# Redesigning an antibody against a nucleotidyltransferase domain-containing protein

The target is a nucleotidyltransferase domain-containing protein from Desulfurococcaceae.

Target sequence: MEKLELLKRWREFSLIVAKAAKEILRDSLKAVYVVGSIAEGKATVYSDIDIAIVVNSIELKNIDVAIDIKLKAEELGLPINTPLDIKIITEDEFRKYLGKIYRKAIEIQIDGKQQLSEHL

Starting antibody Fv, with heavy chain (HC) and light chain (LC) each numbered sequentially: VH: EVQLVESGGGLVQPGGSLRLSCAASGLPLSGSWLRWVRQAPGKGLEWVSLIDLNGSTDYADSVKGRFIISRHNSKNILYLQMNSLRAEDTAVYFCARFYPFRGGDVWGQGTAVTVSA VL: DIQLTQSPSFLSASVGDRVTITCRASQGIRRRLAWYQQKPGRAPKLLIYAAYYLKSGVPSRFSGSGSGTVFTLTISSLQPEDFATYYCQQSYDNSSTFGQGTKLEIK

Predicted starting complex, target first:
Amino acid sequence: MEKLELLKRWREFSLIVAKAAKEILRDSLKAVYVVGSIAEGKATVYSDIDIAIVVNSIELKNIDVAIDIKLKAEELGLPINTPLDIKIITEDEFRKYLGKIYRKAIEIQIDGKQQLSEHL
Amino acid sequence: EVQLVESGGGLVQPGGSLRLSCAASGLPLSGSWLRWVRQAPGKGLEWVSLIDLNGSTDYADSVKGRFIISRHNSKNILYLQMNSLRAEDTAVYFCARFYPFRGGDVWGQGTAVTVSA
Amino acid sequence: DIQLTQSPSFLSASVGDRVTITCRASQGIRRRLAWYQQKPGRAPKLLIYAAYYLKSGVPSRFSGSGSGTVFTLTISSLQPEDFATYYCQQSYDNSSTFGQGTKLEIK
Repeated sequence: MEKLELLKRWREFSLIVAKAAKEILRDSLKAVYVVGSIAEGKATVYSDIDIAIVVNSIELKNIDVAIDIKLKAEELGLPINTPLDIKIITEDEFRKYLGKIYRKAIEIQIDGKQQLSEHL
Repeated sequence: EVQLVESGGGLVQPGGSLRLSCAASGLPLSGSWLRWVRQAPGKGLEWVSLIDLNGSTDYADSVKGRFIISRHNSKNILYLQMNSLRAEDTAVYFCARFYPFRGGDVWGQGTAVTVSA
Repeated sequence: DIQLTQSPSFLSASVGDRVTITCRASQGIRRRLAWYQQKPGRAPKLLIYAAYYLKSGVPSRFSGSGSGTVFTLTISSLQPEDFATYYCQQSYDNSSTFGQGTKLEIK
């Protein structure tokens, strides 16, 4: 599957990642956002699906948690070659980044509701 | 450097109690999935207990009601309180960080527990 | 509980041999299977996770395959340091069952 076709399905794939994050993190998960070029409508063939996973504890901010979420997402149907960039951040960090390095953020709702959240 | 170091093992009589400690350095236990795994002499690995990210616990049937896993976040220590010990609890006890999908990537060296009259 | 049965339980082989160890689960566990190496008096060392992925720092002569109920660990060319006991472990549920182990000894 070509990278551009995978990028077009970012809504589907980000929802799978959000579900995986909820299963791994449970009550420690606060929110999931798509950020970066996809959220800004500026994606190219070189883009990744940038996902910010917002947690309630700095201790969860590590690469190994992100890897575990990706592995769970693969189990839920995420293609292995999906161009995905998962970062785990705190609520305070998300507030600091919004309007700066996260010029737009699209919140992913896993309870069956779809909401577009723009912060600028 | 990430390390887990167990202590508190020893010789104890059947029916006795013992508390194992697992001191962590280089990782905060408050953000970790943690397990105790044991190995009887000459035998394989056996899961004993876990404490999840949010403090939820679970136990192997063979120890349920007798063993209590807990963690002290500010001291960065995982505990296993072992009560009503039996001969079949004789083993080396390991603590480990166990990611839900990736398994045990960091292990301590183990502490030996012998339950004998 | 999910039962994991390894075969063989004991394997005698020479340096340079290709060996394969099989792990069978009593029910489907998807790809939630890890492989560990353990030497006497030491803690287990993670080799393979999610059936296929090599843990960082593990030599490329180790590989894993399988899904569902049947999984294999392969060592393509045995080295002297590979003589150890190997365990599979499922992460499908909380019980995190280990296989009974496969002791790999020098012939």

Every structure and outcome here comes from computation, and none from a laboratory measurement.

## Round 1: HC R102→I

HC R102, in CDR-H3, forms a salt bridge with target D64, rests against I67 and makes a backbone hydrogen bond with D68. When R102→I is introduced, the predicted complex is tighter, and this becomes the parent sequence.

Isoleucine keeps the backbone bond and lies against D64 and I67, while LC K55 takes over the salt bridge. HC W33 also reaches target L25, and HC Y99 hydrogen-bonds to N62. A compact hydrophobic side chain probably suits this stretch of helix, especially with another residue answering the charge.

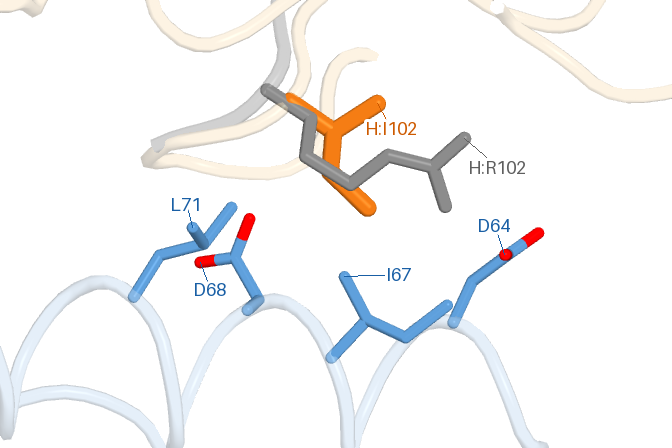
HC R102→I beside target D64, I67, D68 and L71, with the old side chain gray, the new one orange and the target blue. Only one of the repeated predictions is pictured each time, with dashes for its possible hydrogen bonds; the discussion ignores those that don't recur across predictions.

## Round 2: HC Y99→E

HC Y99, also in CDR-H3, hydrogen-bonds to target N62 and leans on D64. Predicted binding under Y99→E is severely impaired, so tyrosine stays.

The variant has no reliable placement on the target. Glutamate removes a broad ring and would bring negative charge near D64, either of which could be costly.

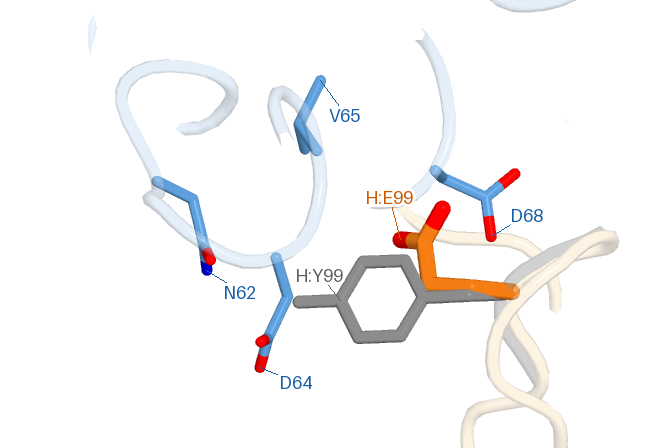
HC Y99→E laid onto the parent's pose, near target N62, D64, V65 and D68.

## Round 3: HC L53→W + HC R97→Q + HC I102→Y + LC A50→V

HC L53 sits against target L25 and L60, HC R97 grazes N62, and HC I102 contacts D64, I67 and D68. LC A50 meets L71. With all four substituted, the antibody is predicted to bind far more weakly than the parent sequence, and the set is dropped.

No dependable complex emerges. Three substitutions add bulk at existing contacts, so crowding is plausible, though none can be singled out.

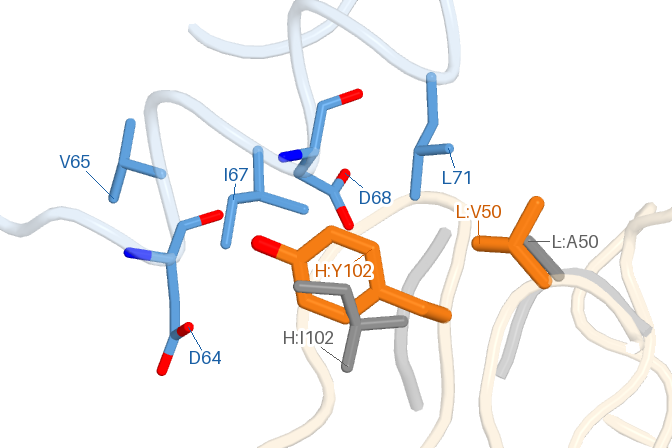
HC I102→Y and LC A50→V laid onto the parent's pose, near target D64, I67, D68 and L71.

## Round 4: HC F101→L + LC R30→K

HC F101 spans target D68, L71, K72 and E75 along a helix, with a backbone hydrogen bond to D68. LC R30, in CDR-L1, forms a salt bridge with E75. In the prediction, this variant binds more strongly than the parent sequence, and both substitutions carry forward.

Leucine retains everything except the E75 contact, lysine only brushes E75, and HC Y99 now reaches V65. Leucine may fit the helix more comfortably, but the contacts do not clearly explain the gain or assign it to either substitution.

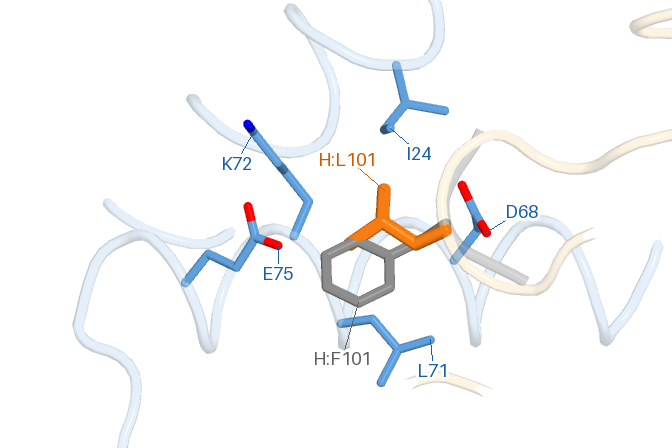
HC F101→L with target D68, L71, K72 and E75.

## Round 5: HC P28→K + HC G31→R + HC P100→H + LC R31→Y

In CDR-H1, HC P28 touches target E59, and G31 just reaches E59 and L60. HC P100 rests on I24, while LC R31 forms a salt bridge with E74. The variant's modelled binding underperforms the parent sequence, which is retained.

HC K28 keeps the E59 contact, and HC R31 covers S57, E59 and L60. HC H100 stays on I24 and adds a backbone hydrogen bond with D68, while LC Y31 bonds to the backbone of L71. These additions may not repay the loss of the E74 salt bridge, the proline at 100 and HC L101's packing against D68.

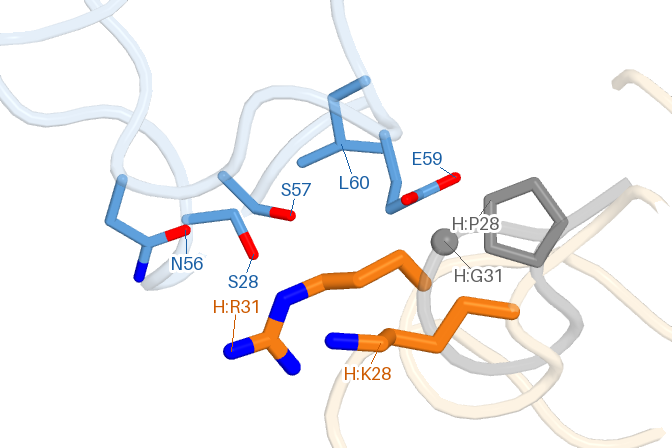
HC G31→R and HC P28→K near target S57, E59 and L60.

## Round 6: HC Y99→I

HC Y99 now lies across target D64 and V65 while bonding to N62. What Y99→I produces is much weaker predicted binding, and it is discarded.

As with glutamate, the antibody finds no convincing position. Isoleucine is uncharged, so repulsion cannot explain both results. The loss of tyrosine's flat ring is a likelier common cause.

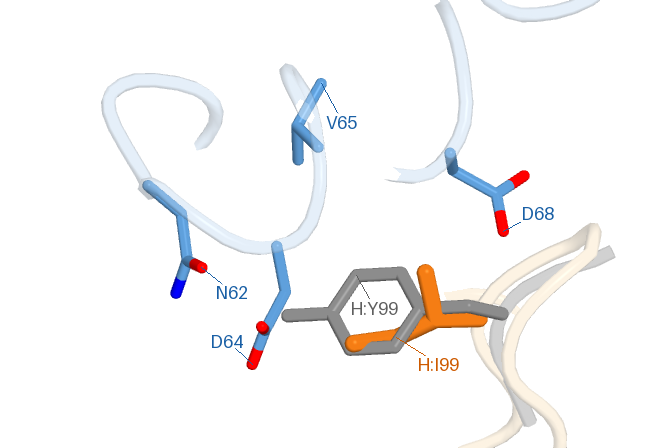
HC Y99→I laid onto the parent's pose, near target N62, D64 and V65.

## Round 7: HC P100→K

HC P100 presses against target I24 from within CDR-H3. When P100→K is introduced, the computed complex is far weaker, so proline remains.

Lysine still touches I24 and even adds a backbone hydrogen bond with D68, so the contacts do not account for the loss. Proline restricts backbone motion and may hold the loop in shape, which would also fit the histidine result in round 5.

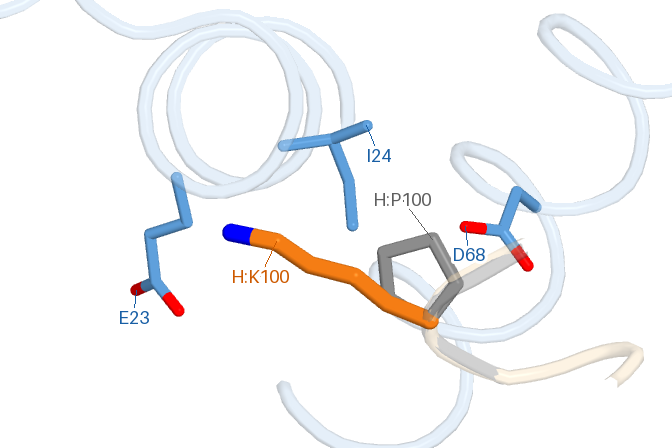
HC P100→K beside target E23, I24 and D68.

## Round 8: HC P28→S + HC Y99→F

HC P28 contacts target E59, while HC Y99 bonds to N62 and covers D64 and V65. Predicted binding under this pair is improved, and both join the parent sequence.

Serine keeps the E59 contact, phenylalanine lies against N62, D64 and V65, and LC K30 settles onto E75. Neither substitution can claim the gain alone, but tyrosine's hydroxyl appears dispensable as long as the ring remains.

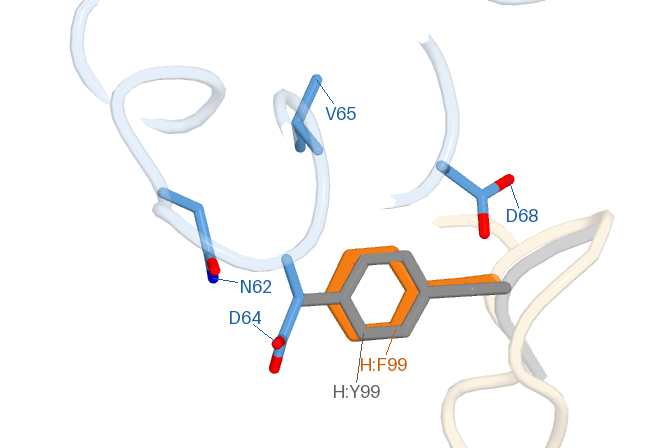
HC Y99→F with target N62, D64, V65 and D68.

## Round 9: HC G31→N + HC N54→D + HC F99→I + LC A50→S

HC G31 skims target E59 and L60, and HC N54, in CDR-H2, skims R26. HC F99 covers N62, D64 and V65, and LC A50 touches L71. This variant is expected to bind much more weakly than the parent sequence and is set aside.

Its position on the target is uncertain. Isoleucine at 99 was damaging by itself in round 6, making it the leading suspect and leaving the other three hard to judge.

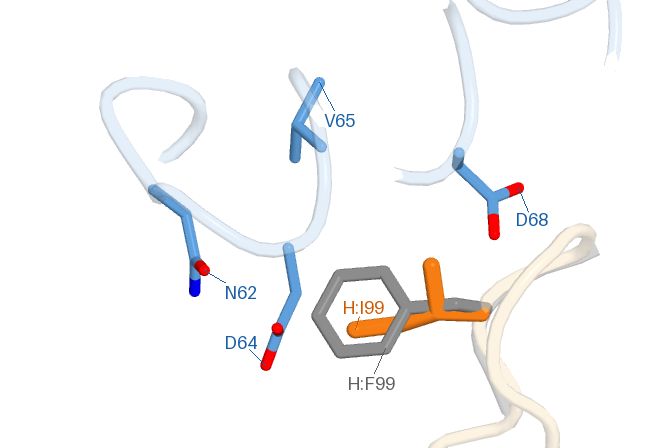
HC F99→I laid onto the parent's pose, near target N62, D64 and V65.

## Round 10: HC L53→E + LC Y53→K

HC L53 bridges target L25 and L60, while LC Y53, in CDR-L2, rests on L71. The substituted antibody binds far less strongly in the prediction, and the parent sequence stands.

Glutamate keeps L25 but loses L60, and lysine still reaches L71. LC K30 comes off E75, and LC R31 loses its salt bridge with E74. Both substitutions put charge against leucines, where shedding water is probably poorly repaid.

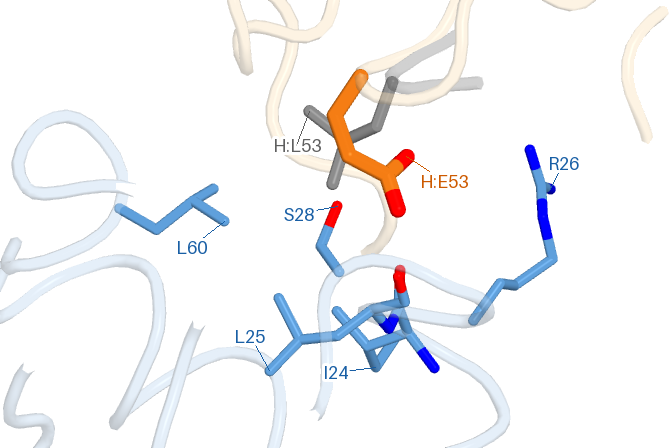
HC L53→E near target L25, R26 and L60.

## Round 11: HC L53→Y + LC Y49→N

Here the substitutions replace HC L53, on target L25 and L60, and the framework residue LC Y49, on I67 and L71. The variant's predicted binding falls well short of the parent sequence, so neither is kept.

HC Y53 leaves both leucines and only grazes R26, while LC N49 has no lasting contact. LC Y53 gains a hydrogen bond to E74, which seems little compensation for uncovering two hydrophobic patches.

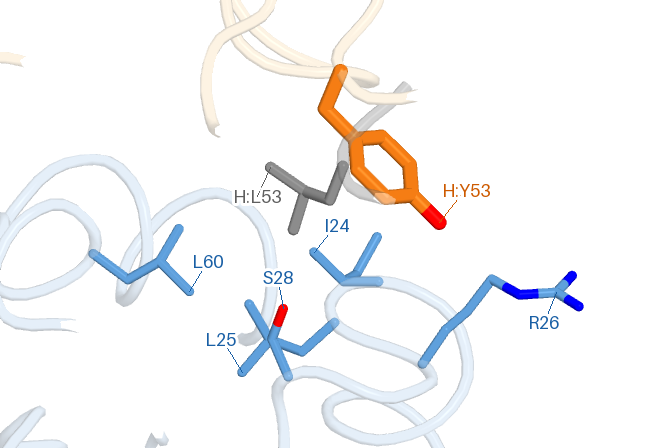
HC L53→Y near target L25, R26 and L60.

## Round 12: HC F99→S + LC R32→H

HC F99 lies over target N62, D64 and V65. LC R32 forms a salt bridge with E75 but sits near the similarly charged K72. This pair produces much weaker modelled binding and is not carried forward.

Serine hardly reaches D64 and D68, and HC L101 loses its packing against D68. Histidine hydrogen-bonds to E75, HC R97 pairs with D64, and LC Y53 bonds to E74. These polar contacts apparently cannot replace the ring at 99, although losing the arginine may also matter.

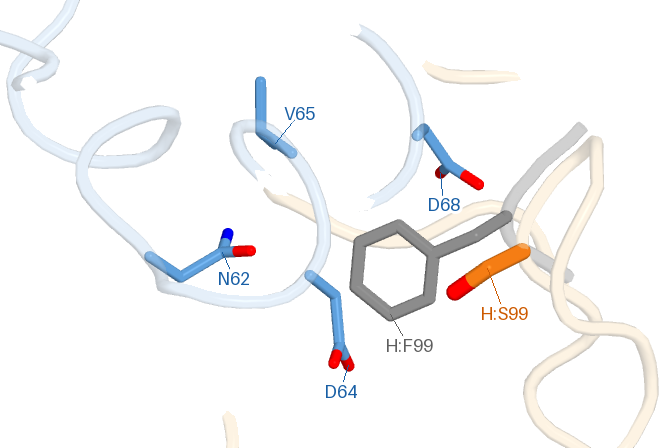
HC F99→S near target N62, D64, V65 and D68.

## Round 13: HC S28→Y + HC W33→A + HC F99→R + HC L101→H

HC S28 touches target E59, and W33 covers I24, L60 and V65. HC F99 meets N62, D64 and V65, while L101 meets D68, L71 and K72. When all four are replaced, the predicted complex is far weaker, and the parent sequence is unchanged.

No trustworthy arrangement is found. Removing three hydrophobic side chains together probably strips out much of the interface's core.

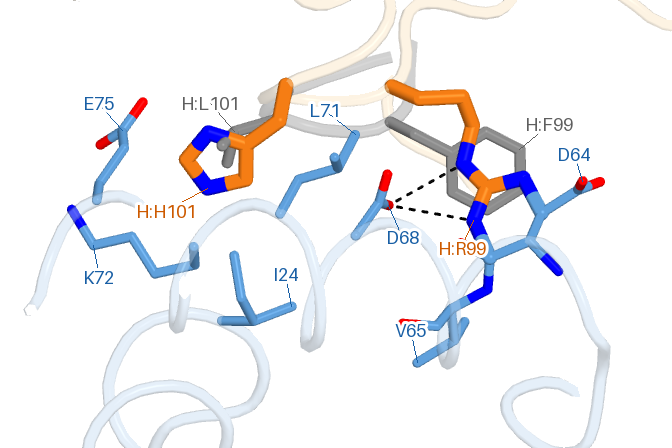
HC L101→H and HC F99→R laid onto the parent's pose, near target D64, V65, D68, L71 and K72.

## Round 14: HC G31→Y + HC N54→D + HC T57→I + HC D105→G

HC G31 makes only slight contact with target E59 and L60, as does HC N54 with R26. HC T57 has no consistent partner, and HC D105 sits near the similarly negative D64. Computed binding under these substitutions is improved, and all four enter the parent sequence.

Tyrosine spreads over S57, E59 and L60, and aspartate forms a salt bridge with R26 in a target loop. Neither HC I57 nor G105 holds a contact, but glycine removes a likely repulsion. Added packing and better charge matching could both contribute. N54→D was also present in round 9, where its companions may have masked any benefit.

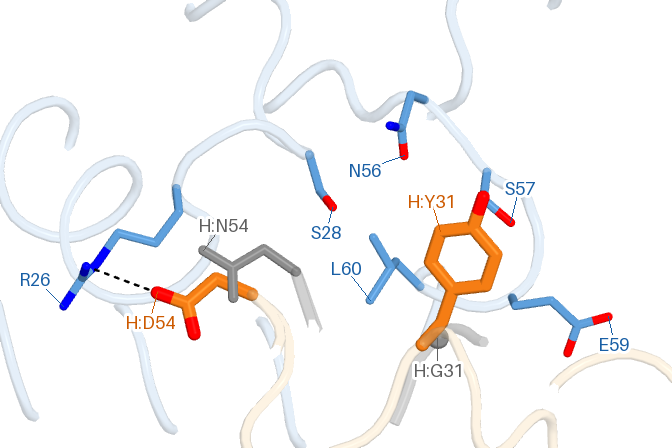
HC G31→Y and HC N54→D with target R26, S57, E59 and L60.

## Round 15: HC P100→G + HC L101→V + HC I102→K + LC K55→E

HC P100 touches target I24 and D68, L101 covers D68, L71 and K72, and I102 lies against D64 and I67. LC K55 forms a salt bridge with D64. This variant is predicted to bind far more weakly than the parent sequence and is dropped.

Valine preserves leucine's contacts, and all three HC positions make backbone hydrogen bonds with D68. However, glycine loses I24, and HC L53 slips off L60. HC K102 gains a salt bridge with D64 but gives up I67, while LC E55 places negative charge beside D64. A looser loop, lost packing and repulsion may all play a part.

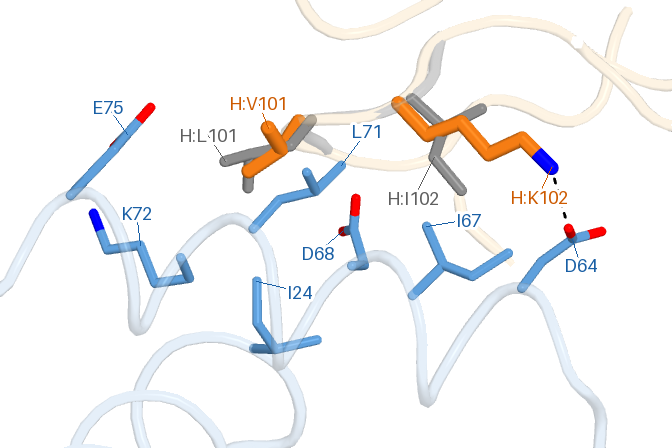
HC L101→V and HC I102→K near target D64, I67, D68, L71 and K72.

## The best design

The round 14 design is the best overall, with a confidently modelled interface and far stronger predicted binding than the starting antibody. It carries HC P28→S + G31→Y + N54→D + T57→I + Y99→F + F101→L + R102→I + D105→G, together with LC R30→K.

Final sequence: VH: EVQLVESGGGLVQPGGSLRLSCAASGLSLSYSWLRWVRQAPGKGLEWVSLIDLDGSIDYADSVKGRFIISRHNSKNILYLQMNSLRAEDTAVYFCARFFPLIGGGVWGQGTAVTVSA VL: DIQLTQSPSFLSASVGDRVTITCRASQGIKRRLAWYQQKPGRAPKLLIYAAYYLKSGVPSRFSGSGSGTVFTLTISSLQPEDFATYYCQQSYDNSSTFGQGTKLEIK

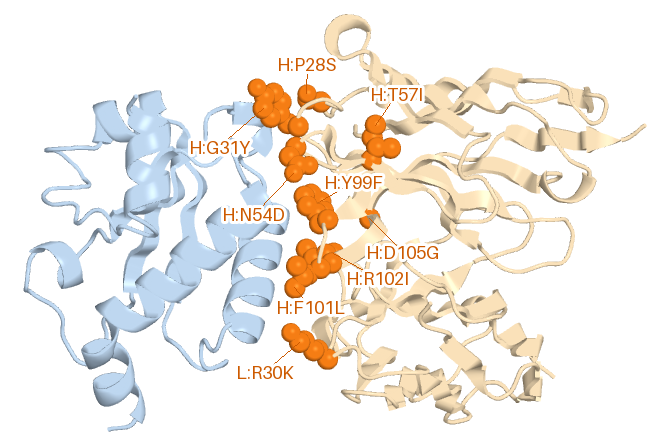
The final complex, with the target pale blue, the antibody pale orange and side chains that differ from the start as orange spheres.

## What this target wants from a binder

The predictions favor a hydrophobic CDR-H3 laid along the target helix from D64 to K72. Substitutions tested alone give the clearest guidance: an aromatic ring at HC 99 by D64 and V65, proline at HC 100 by I24, and isoleucine over arginine at HC 102 by I67. Leucine suits HC 101, and the backbones of 101 and 102 both bond to D68.

Evidence for the surroundings comes from combined substitutions. It favors keeping HC W33 on target I24, HC L53 on L25 and L60, and LC Y49, A50 and Y53 around L71, with HC Y31 extending the contact over S57, E59 and L60. Charges fit best with an opposite partner: HC D54 with target R26, LC K55 with D64 and LC R32 with E75.

The predictions disfavor losing the ring at HC 99 or the proline at HC 100, placing acids near D64, and putting charged or larger side chains at HC 53. Extra hydrogen bonds and salt bridges do not appear to make up for lost hydrophobic packing.